# A nanobody against a Thermomonas SRPBCC protein

A phenylalanine near the target's C-terminus offered a broad aromatic surface in a site otherwise rich in polar and acidic side chains. The target was an SRPBCC family protein from Thermomonas, and the binder was a nanobody. All structures and outcomes here were computed, so they are predictions rather than measurements.

Target sequence: MANRNWVLAGMLVALPAIAEDVAFEGHTLEVDASREARPIMGMRGTRYSIPGSASQIVGRVQYCAAQQPAAITIESVDAEAGRLVAGSRAAYRQKGRRSVRARMTVETGEGNFLVVFTDLATASADTGGFAPLIQQDGAGWESALEAVIGIEQPLLDCMFR

Starting nanobody: QVQLQESGGGLVQAGDSLRLSCAASGRTSSTRITGWFRQAPGKEREFVAGILWPNGDTHYADFVKGRFTISRDNVKNTVYLQMNSLKPEDTAVYYCAAINYFGLYGKPDKYDYWGQGTQVTVSS

The two are predicted to dock like this:
């Protein structure tokens, strides 16, 4: 007896979950939930309101970031696109001295700006090797991110002066 | 050296509105965020709403979004919480708090200055 034709019901191709948004201290984390380690891919602040055009605001960001040379190294400024890119770093304590680093991108629009941190990594001062932040209990990601939020503070104070 | 004083609490019925005030005095120019927290009996203190002093940007906890509005008066150094459509589960002591730091709205142990609290009771 020949098999009846059976048709697999059209499979809905589930798009893989490649990013998960997680709230943290007035910021939004982008977490790669497709990986077991749950690496933290980025941290985005709130969009701050401030008077000015996108190009005026990015010029103010450049000025304010330049006032923080120990924490912020400006890598590029594109006033037409309203974008500044910088390396950033902070020291903090968690069971000893640690460092955190991140790529800091500031995007400006008409009357606003947004600070985004990517390429987040942390290291022990004793051993030195930088490793990505992972959203795992006991991995210390909260203290590292609070230190990154600390990098914003003098920048934001300058911006709103 | 910031002093905070809440007012406006009381007993209301479900569905009523209430406006809380938080008057600030002292060295208020260094304040970055003023927030409202609440604590019901047997529960931890939880964030309700916050306002950024330099520009007036606001942030809300998910559970109160759409019902509560935070605002400020820079002349009076006062922050308000307008609470509409109150429910019995909104019954709590409401605290005003201030911090000299951006971005840490929902973390009560980071707030440097606290008021004494004002009781809000919503009867069914």
């Amino acid at each position: 007896m020949a098999n009846r034709n059976w048709v697999l019901a059209g499979m809905l191709v589930a798009l893989p979950a490649i990013a998960e948004d997680v709230a943290f201290e007035g910021h939004t984390l982008e977490v790669d939930a497709s990986r077991e380690a749950r690496p933290i891919m980025g941290m985005r602040g709130t969009r701050y309101s401030i008077p000015g055009s996108a190009s005026q605001i990015v010029g103010r960001v450049q000025y304010c970031a330049a006032q923080q040379p120990a924490a912020i190294t400006i890598e590029s400024v594109d006033a037409e696109a309203g974008r500044l890119v910088a390396g950033s770093r902070a020291a903090y304590r968690q069971k000893g001295r640690r460092s955190v680093r991140a790529r800091m991108t500031v995007e400006t629009g008409e009357g606003n700006f947004l600070v985004v941190f990517t390429d987040l990594a942390t290291a022990s001062a004793d051993t030195g090797g930088f490793a990505p932040l992972i959203q795992q209990d006991g991995a210390g990601w909260e203290s590292a991110l609070e230190a990154v939020i600390g990098i914003e503070q003098p920048l934001l104070d300058c911006m709103f002066r | 050296q910031v002093q905070l004083q809440e007012s406006g609490g009381g007993l209301v019925q479900a569905g009523d509105s209430l406006r809380l005030s938080c008057a600030a005095s002292g060295r208020t120019s260094s304040t970055r965020i003023t927030g409202w927290f609440r604590q019901a009996p047997g529960k931890e203190r939880e964030f309700v709403a916050g306002i950024l002093w330099p520009n007036g940007d606001t942030h809300y906890a998910d559970f109160v979004k759409g019902r509560f509005t935070i605002s400020r008066d820079n002349v009076k150094n006062t922050v308000y919480l307008q609470m509409n459509s109150l429910k019995p589960e909104d019954t709590a002591v409401y605290y005003c708090a201030a911090i000299n730091y951006f971005g840490l709205y929902g973390k009560p142990d980071k707030y440097d200055y606290w008021g004494q609290g004002t009781q809000v009771t919503v009867s069914s």

Numbering runs sequentially along each chain, with no antibody scheme. That phenylalanine, Phe160, belonged to a helical patch with Glu146, Ile149, Gln153, Leu156 and Asp157. Target loops supplied Glu25, Gly26 and Thr46 through Ser49.

The nanobody's CDR1 paired Arg32 with Asp157, its CDR2 met Tyr48, Ser49 and Phe160, and its CDR3 spanned the helical patch and the Glu25 loop. Each round edited the parent, meaning the best design so far.

## Round 1: L52Y

L52Y made the nanobody far less likely to bind, by the model. Leu52 in CDR2 had rested against the target's Tyr48, and the variant could not be placed reliably. A rigid, polar-tipped ring may have suited this spot poorly.

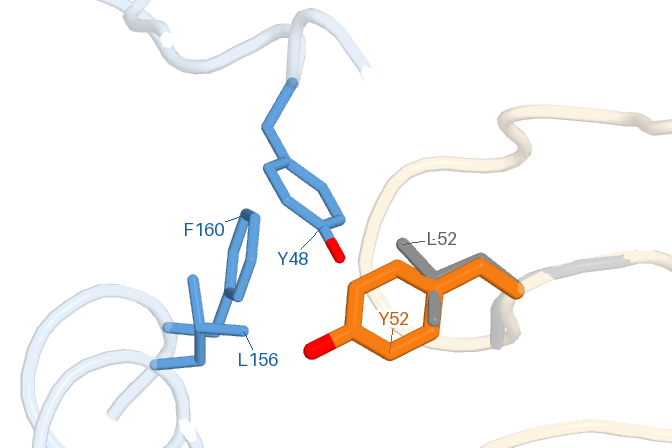
L52Y laid onto the earlier pose near target Tyr48, Leu156 and Phe160, with the old side chain gray, the new one orange and target residues blue. Here and below, any dashes link polar atoms that lie close in one sampled model; the text follows the consensus of the predictions, so the two can differ.

## Round 2: F102Y/L104R

With F102Y/L104R in CDR3, the modelled interface improved, and this variant became the parent. Like phenylalanine, Tyr102 lay against the target's Gln153, Leu156, Asp157 and Phe160 and made a backbone hydrogen bond to Gln153. It also added a hydrogen bond to Asp157.

Where Leu104 had only touched the target's Glu25, Arg104 formed salt bridges with Glu25 and Glu146. The binder's Lys110 also paired with Glu25, while Lys107 left it. Both edits suited an acidic surface, and neither could take sole credit.

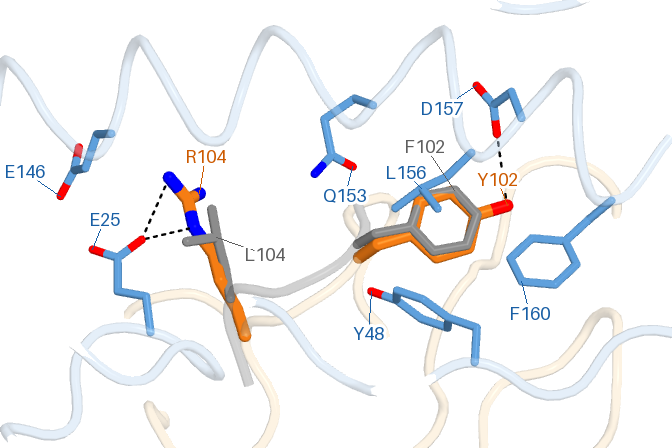
F102Y/L104R with target residues including Glu25, Glu146, Asp157 and Phe160.

## Round 3: Y102N

The modelled interface deteriorated sharply with Y102N, and no dependable arrangement emerged. Asparagine can form hydrogen bonds, but it probably could not replace the ring that had covered the target's Leu156 and Phe160.

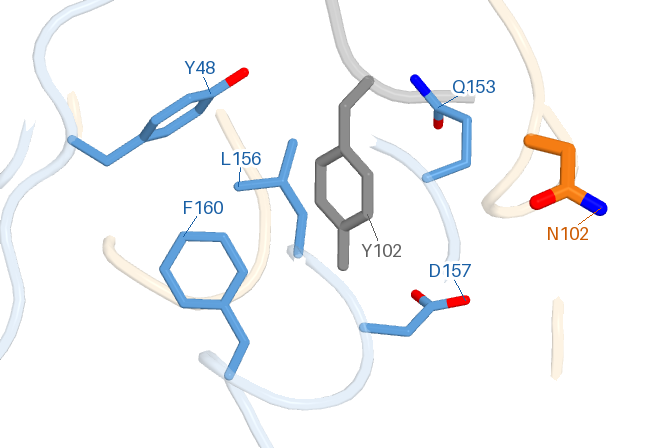
Y102N laid onto the earlier pose near target Gln153, Leu156, Asp157 and Phe160.

## Round 4: L52V

L52V left the predicted likelihood of binding essentially unchanged. The shorter valine only grazed the target's Tyr48, suggesting that leucine's fuller contact was dispensable here. The parent kept Leu52.

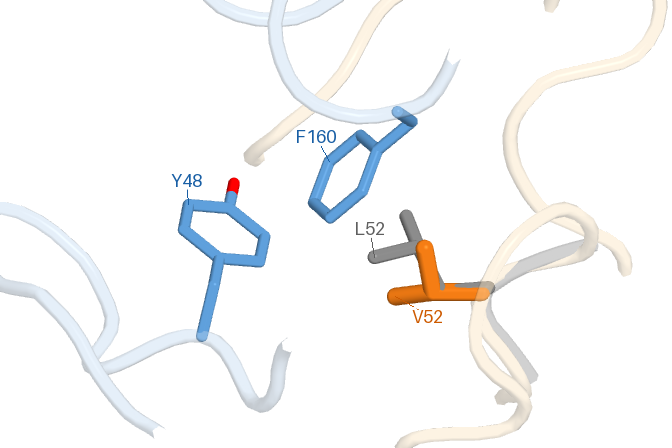
L52V beside target Tyr48 and Phe160.

## Round 5: Y101R/Y105N

By the model, Y101R/Y105N was more likely to bind, and both CDR3 edits were carried forward. Tyr101 had leaned on the target's Ile149 and Gln153 and hydrogen-bonded to the Gly150 backbone, whereas Arg101 only brushed Glu25, Ile149 and Gln153. Position 105 traded a faint contact with target Thr46 for faint ones with Glu25 and Gly26.

Nearby, the binder's Gly103 moved its backbone hydrogen bond from Gly26 to Tyr48, and Arg104 left Glu25 for Thr46. Extra positive charge near the target's glutamates may have helped, but the contacts did not clearly explain the gain.

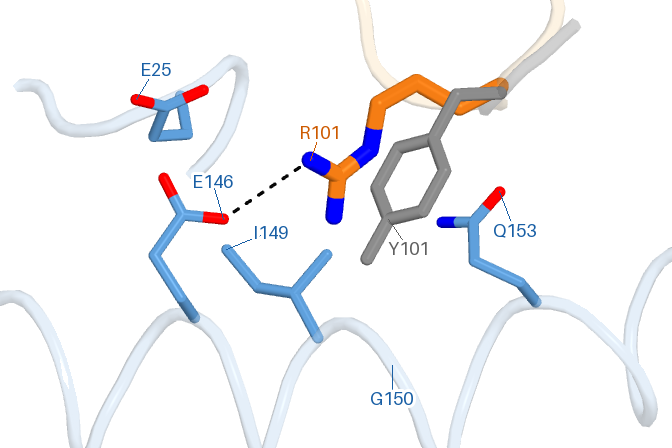
Y101R with target Glu25, Glu146, Ile149, Gly150 and Gln153.

## Round 6: L52Y

On the new parent, L52Y caused a large deterioration in the modelled interface. Tyrosine contacted the target's Tyr48 just as leucine had, so no lost contact accounted for the result. Since the smaller valine had been tolerated, excess bulk was a plausible cause.

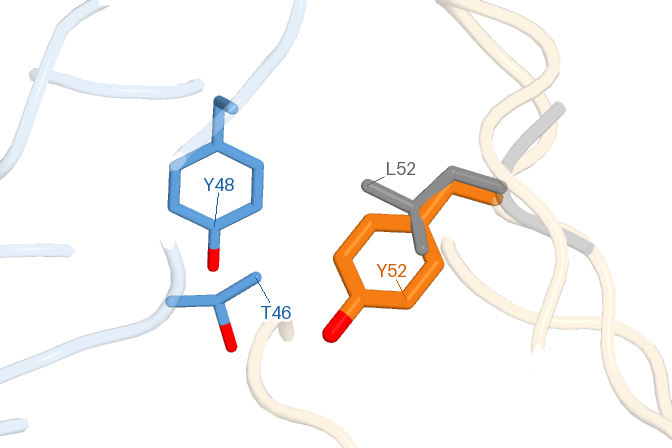
L52Y beside target Thr46 and Tyr48.

## Round 7: R101K/G103A

R101K/G103A was much less likely to bind in the model, which found no convincing placement for it. Lysine preserved the charge of the lightly engaged Arg101, while alanine added a methyl where Gly103 had bonded through its backbone to target Tyr48. The loop may have needed glycine's flexibility, though either edit could have been responsible.

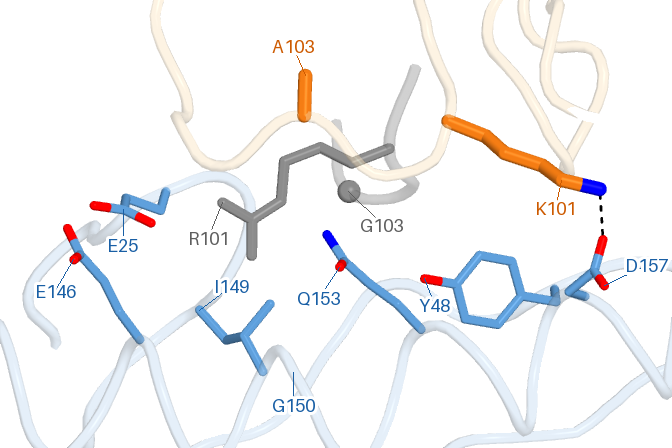
R101K/G103A with target residues including Glu25, Tyr48, Glu146 and Gln153.

## Round 8: D57N

After D57N, the modelled interface deteriorated markedly. Asp57 in CDR2 had hydrogen-bonded to both the backbone and side chain of the target's Ser49. Asparagine stayed in contact but kept only the backbone bond. A charged carboxylate, with two accepting oxygens, probably served this serine better than a neutral amide.

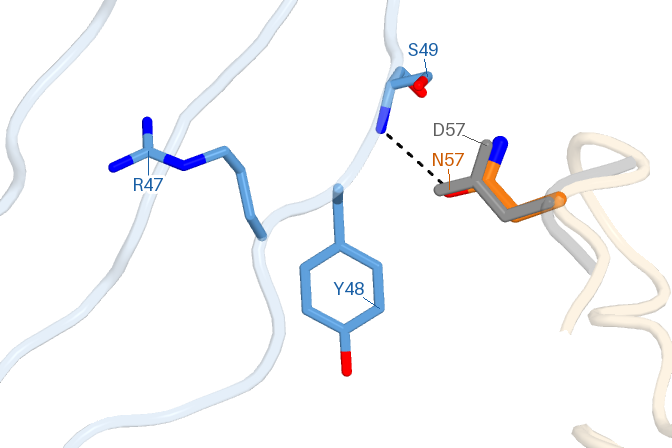
D57N beside target Arg47, Tyr48 and Ser49.

## Round 9: Y102R

Y102R made predicted binding far less likely and left the nanobody's position uncertain. Arginine might in principle pair with the target's Asp157, but a flexible, charged chain was presumably a poor substitute for a ring against Leu156 and Phe160.

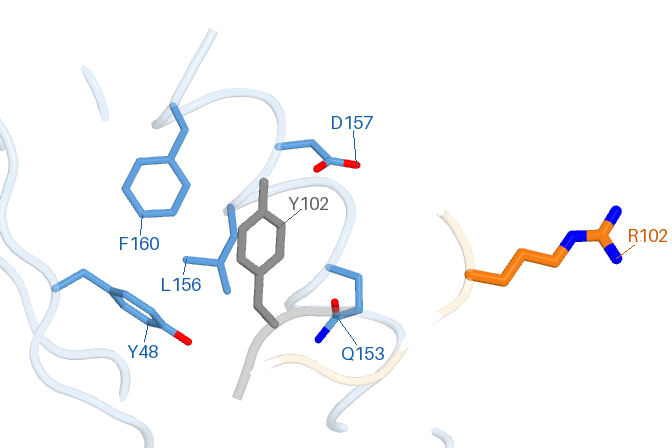
Y102R laid onto the earlier pose near target Leu156, Asp157 and Phe160.

## Round 10: R104F

R104F improved the modelled interface and became the parent. Arg104 had touched the target's Thr46 and shared a backbone hydrogen bond with Gly26, whereas Phe104 only skimmed both. Meanwhile, the binder's Asn105 gained a hydrogen bond to Glu25. With so little direct contact from the ring, the benefit may have come from how the neighbouring loop settled.

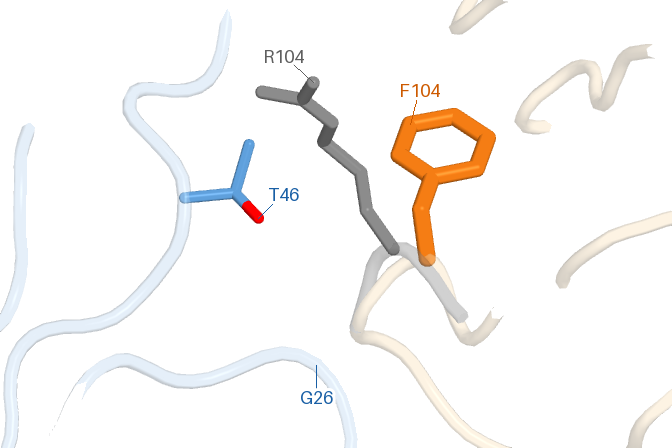
R104F beside target Gly26 and Thr46.

## Round 11: L52V/Y102T

The model rated L52V/Y102T far less likely to bind and could not position it with any certainty. Both edits shortened side chains that had reached the target's Phe160. Valine alone had been neutral on an earlier parent, so losing the Tyr102 ring was the likelier cause.

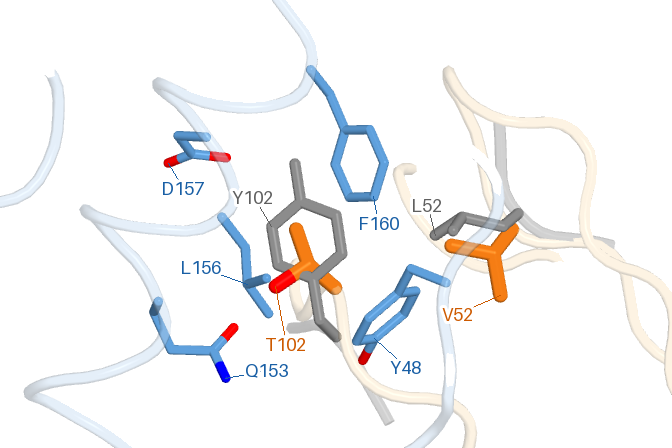
L52V/Y102T laid onto the earlier pose near target Tyr48, Leu156 and Phe160.

## Round 12: D57N/Y102N

With D57N/Y102N, the modelled interface deteriorated. The nanobody shifted, and Asn102 held the target's Asp157 and Phe160 but lost Gln153 and Leu156. Asn57 touched Tyr48 but again lacked the bond to the Ser49 side chain.

The binder's Arg32 gave up its Asp157 salt bridge, Leu52 left Tyr48, and Pro54 left Phe160. New bonds from binder Arg32 and His59 to the target backbone apparently did not compensate.

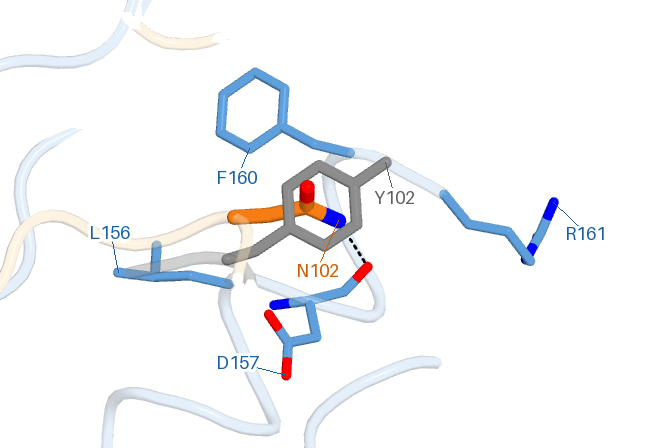
Y102N, with the old binder laid onto the new pose, near target Leu156, Asp157, Phe160 and Arg161.

## Round 13: L52Y/Y102N

L52Y/Y102N was less likely to bind, by the model. Tyr52 preserved contact with the target's Tyr48 and Phe160. Asn102 hydrogen-bonded to Gln153 and Asp157 and touched Leu156, but no longer reached Phe160, suggesting that polar bonds could not replace ring coverage.

The binder's Phe104 gained a backbone bond to Gly26, while Asn105 lost Glu25. The contacts left unexplained why this pair cost less than either edit had alone on earlier parents.

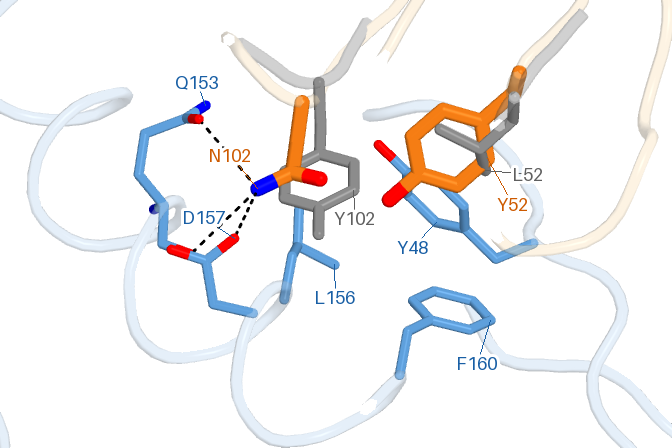
L52Y/Y102N with target Tyr48, Gln153, Leu156, Asp157 and Phe160.

## Round 14: L52Y/D57N

A steep deterioration of the modelled interface followed L52Y/D57N, which yielded no trustworthy complex. The edits altered CDR2's contacts with the target's Tyr48, Phe160 and Ser49, and each had already fared badly alone.

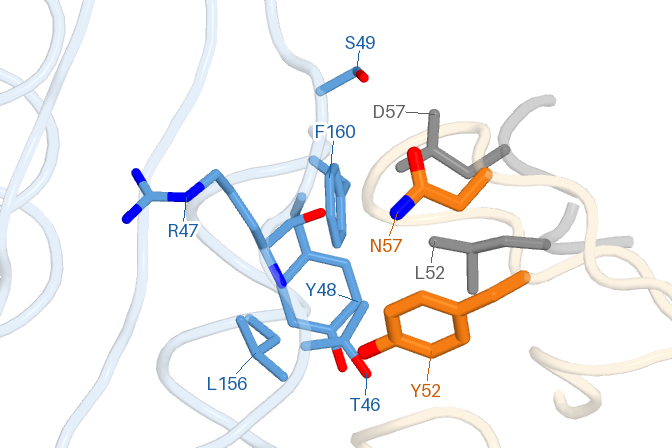
L52Y/D57N laid onto the earlier pose near target residues including Tyr48, Ser49 and Phe160.

## Round 15: Y102N

Tried alone on this parent, Y102N again left the nanobody much less likely to bind, by the model. Its placement was unresolved, as in round 3, so the intervening CDR3 edits did not seem to have eased its dependence on the ring.

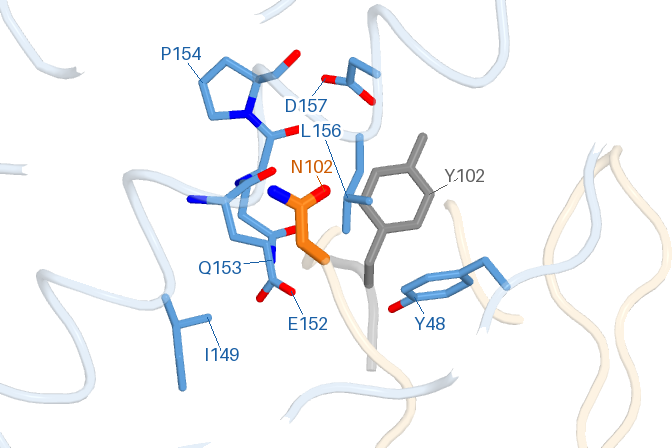
Y102N laid onto the earlier pose near target residues including Gln153, Leu156 and Asp157.

## Round 16: N55H/Y102W

The modelled interface deteriorated greatly under N55H/Y102W. Trp102 reproduced tyrosine's contacts and also reached the target's Tyr48. In CDR2, His55 touched Ser49 and Phe160 but lacked Asn55's hydrogen bond to the Ser49 backbone.

The binder's Asp57 lost its bond to that backbone too, and Leu52 left Phe160, although Phe104 gained a backbone bond to Gly26. Either larger side chain could have unsettled CDR2.

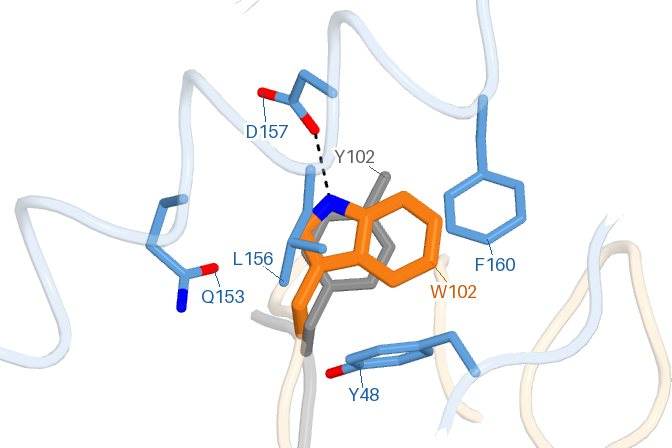
Y102W with target Tyr48, Gln153, Leu156, Asp157 and Phe160.

## Round 17: R101Y/Y102F

R101Y/Y102F, which restored two starting residues, was far less likely to bind in the model. In this parent, Arg101 had formed a salt bridge with the target's Glu146, whereas tyrosine lay against Ile149 and Gln153. Phe102 kept the ring contacts but lost the bond to Asp157, and the binder's Asn105 lost Glu25. Polar links to three acidic residues vanished together, plausibly explaining the decline.

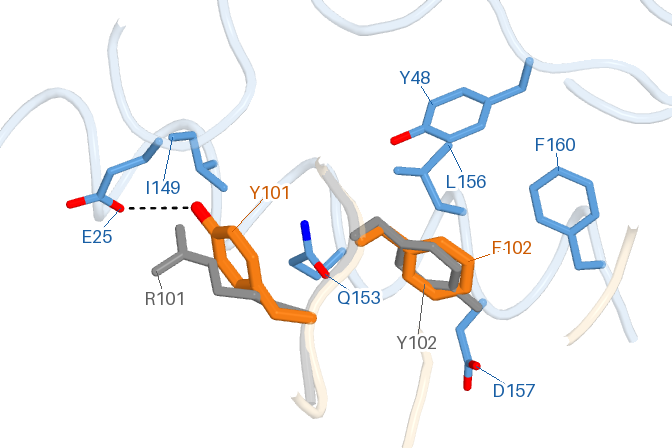
R101Y/Y102F with target residues including Glu25, Ile149, Gln153 and Asp157.

## The final design

The best design came from round 10 and differed from the start by Y101R/F102Y/L104F/Y105N. By the model, it was far more likely to bind than the starting nanobody, and its interface was predicted with confidence.

Final nanobody: QVQLQESGGGLVQAGDSLRLSCAASGRTSSTRITGWFRQAPGKEREFVAGILWPNGDTHYADFVKGRFTISRDNVKNTVYLQMNSLKPEDTAVYYCAAINRYGFNGKPDKYDYWGQGTQVTVSS

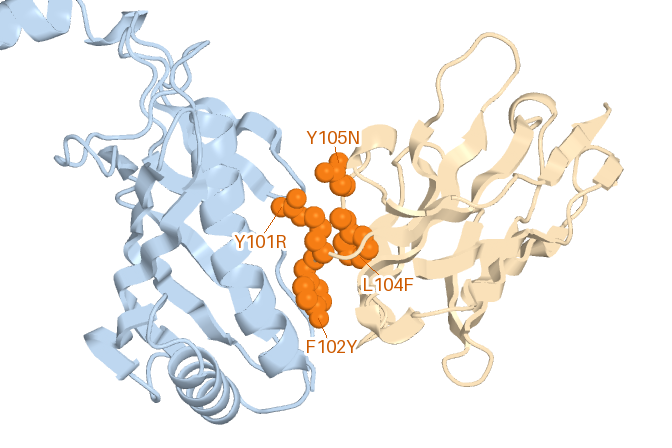
The final complex, with the target pale blue, the binder pale orange and side chains that differ from the start as orange spheres.

## What this target wants

The predictions favored tyrosine at binder position 102, with its ring against target Leu156 and Phe160 and its hydroxyl bonded to Asp157. In CDR2, they favored a modest aliphatic side chain at 52 beside target Tyr48, and Asp57 bonded to target Ser49. Binder Pro54 and Asn55 completed that patch around Phe160 and Ser49.

The favored design met the target's acids with positive or polar partners: binder Arg32 for Asp157, Arg101 for Glu146, and Asn105 and Lys110 for Glu25, though none was tested alone. Charge did not help everywhere, since phenylalanine outperformed arginine at 104.

The predictions argued against small or charged replacements at binder position 102, tyrosine at 52 and asparagine at 57. Changes to binder Asn55 or Gly103 also warranted caution, although they were tried only alongside other edits.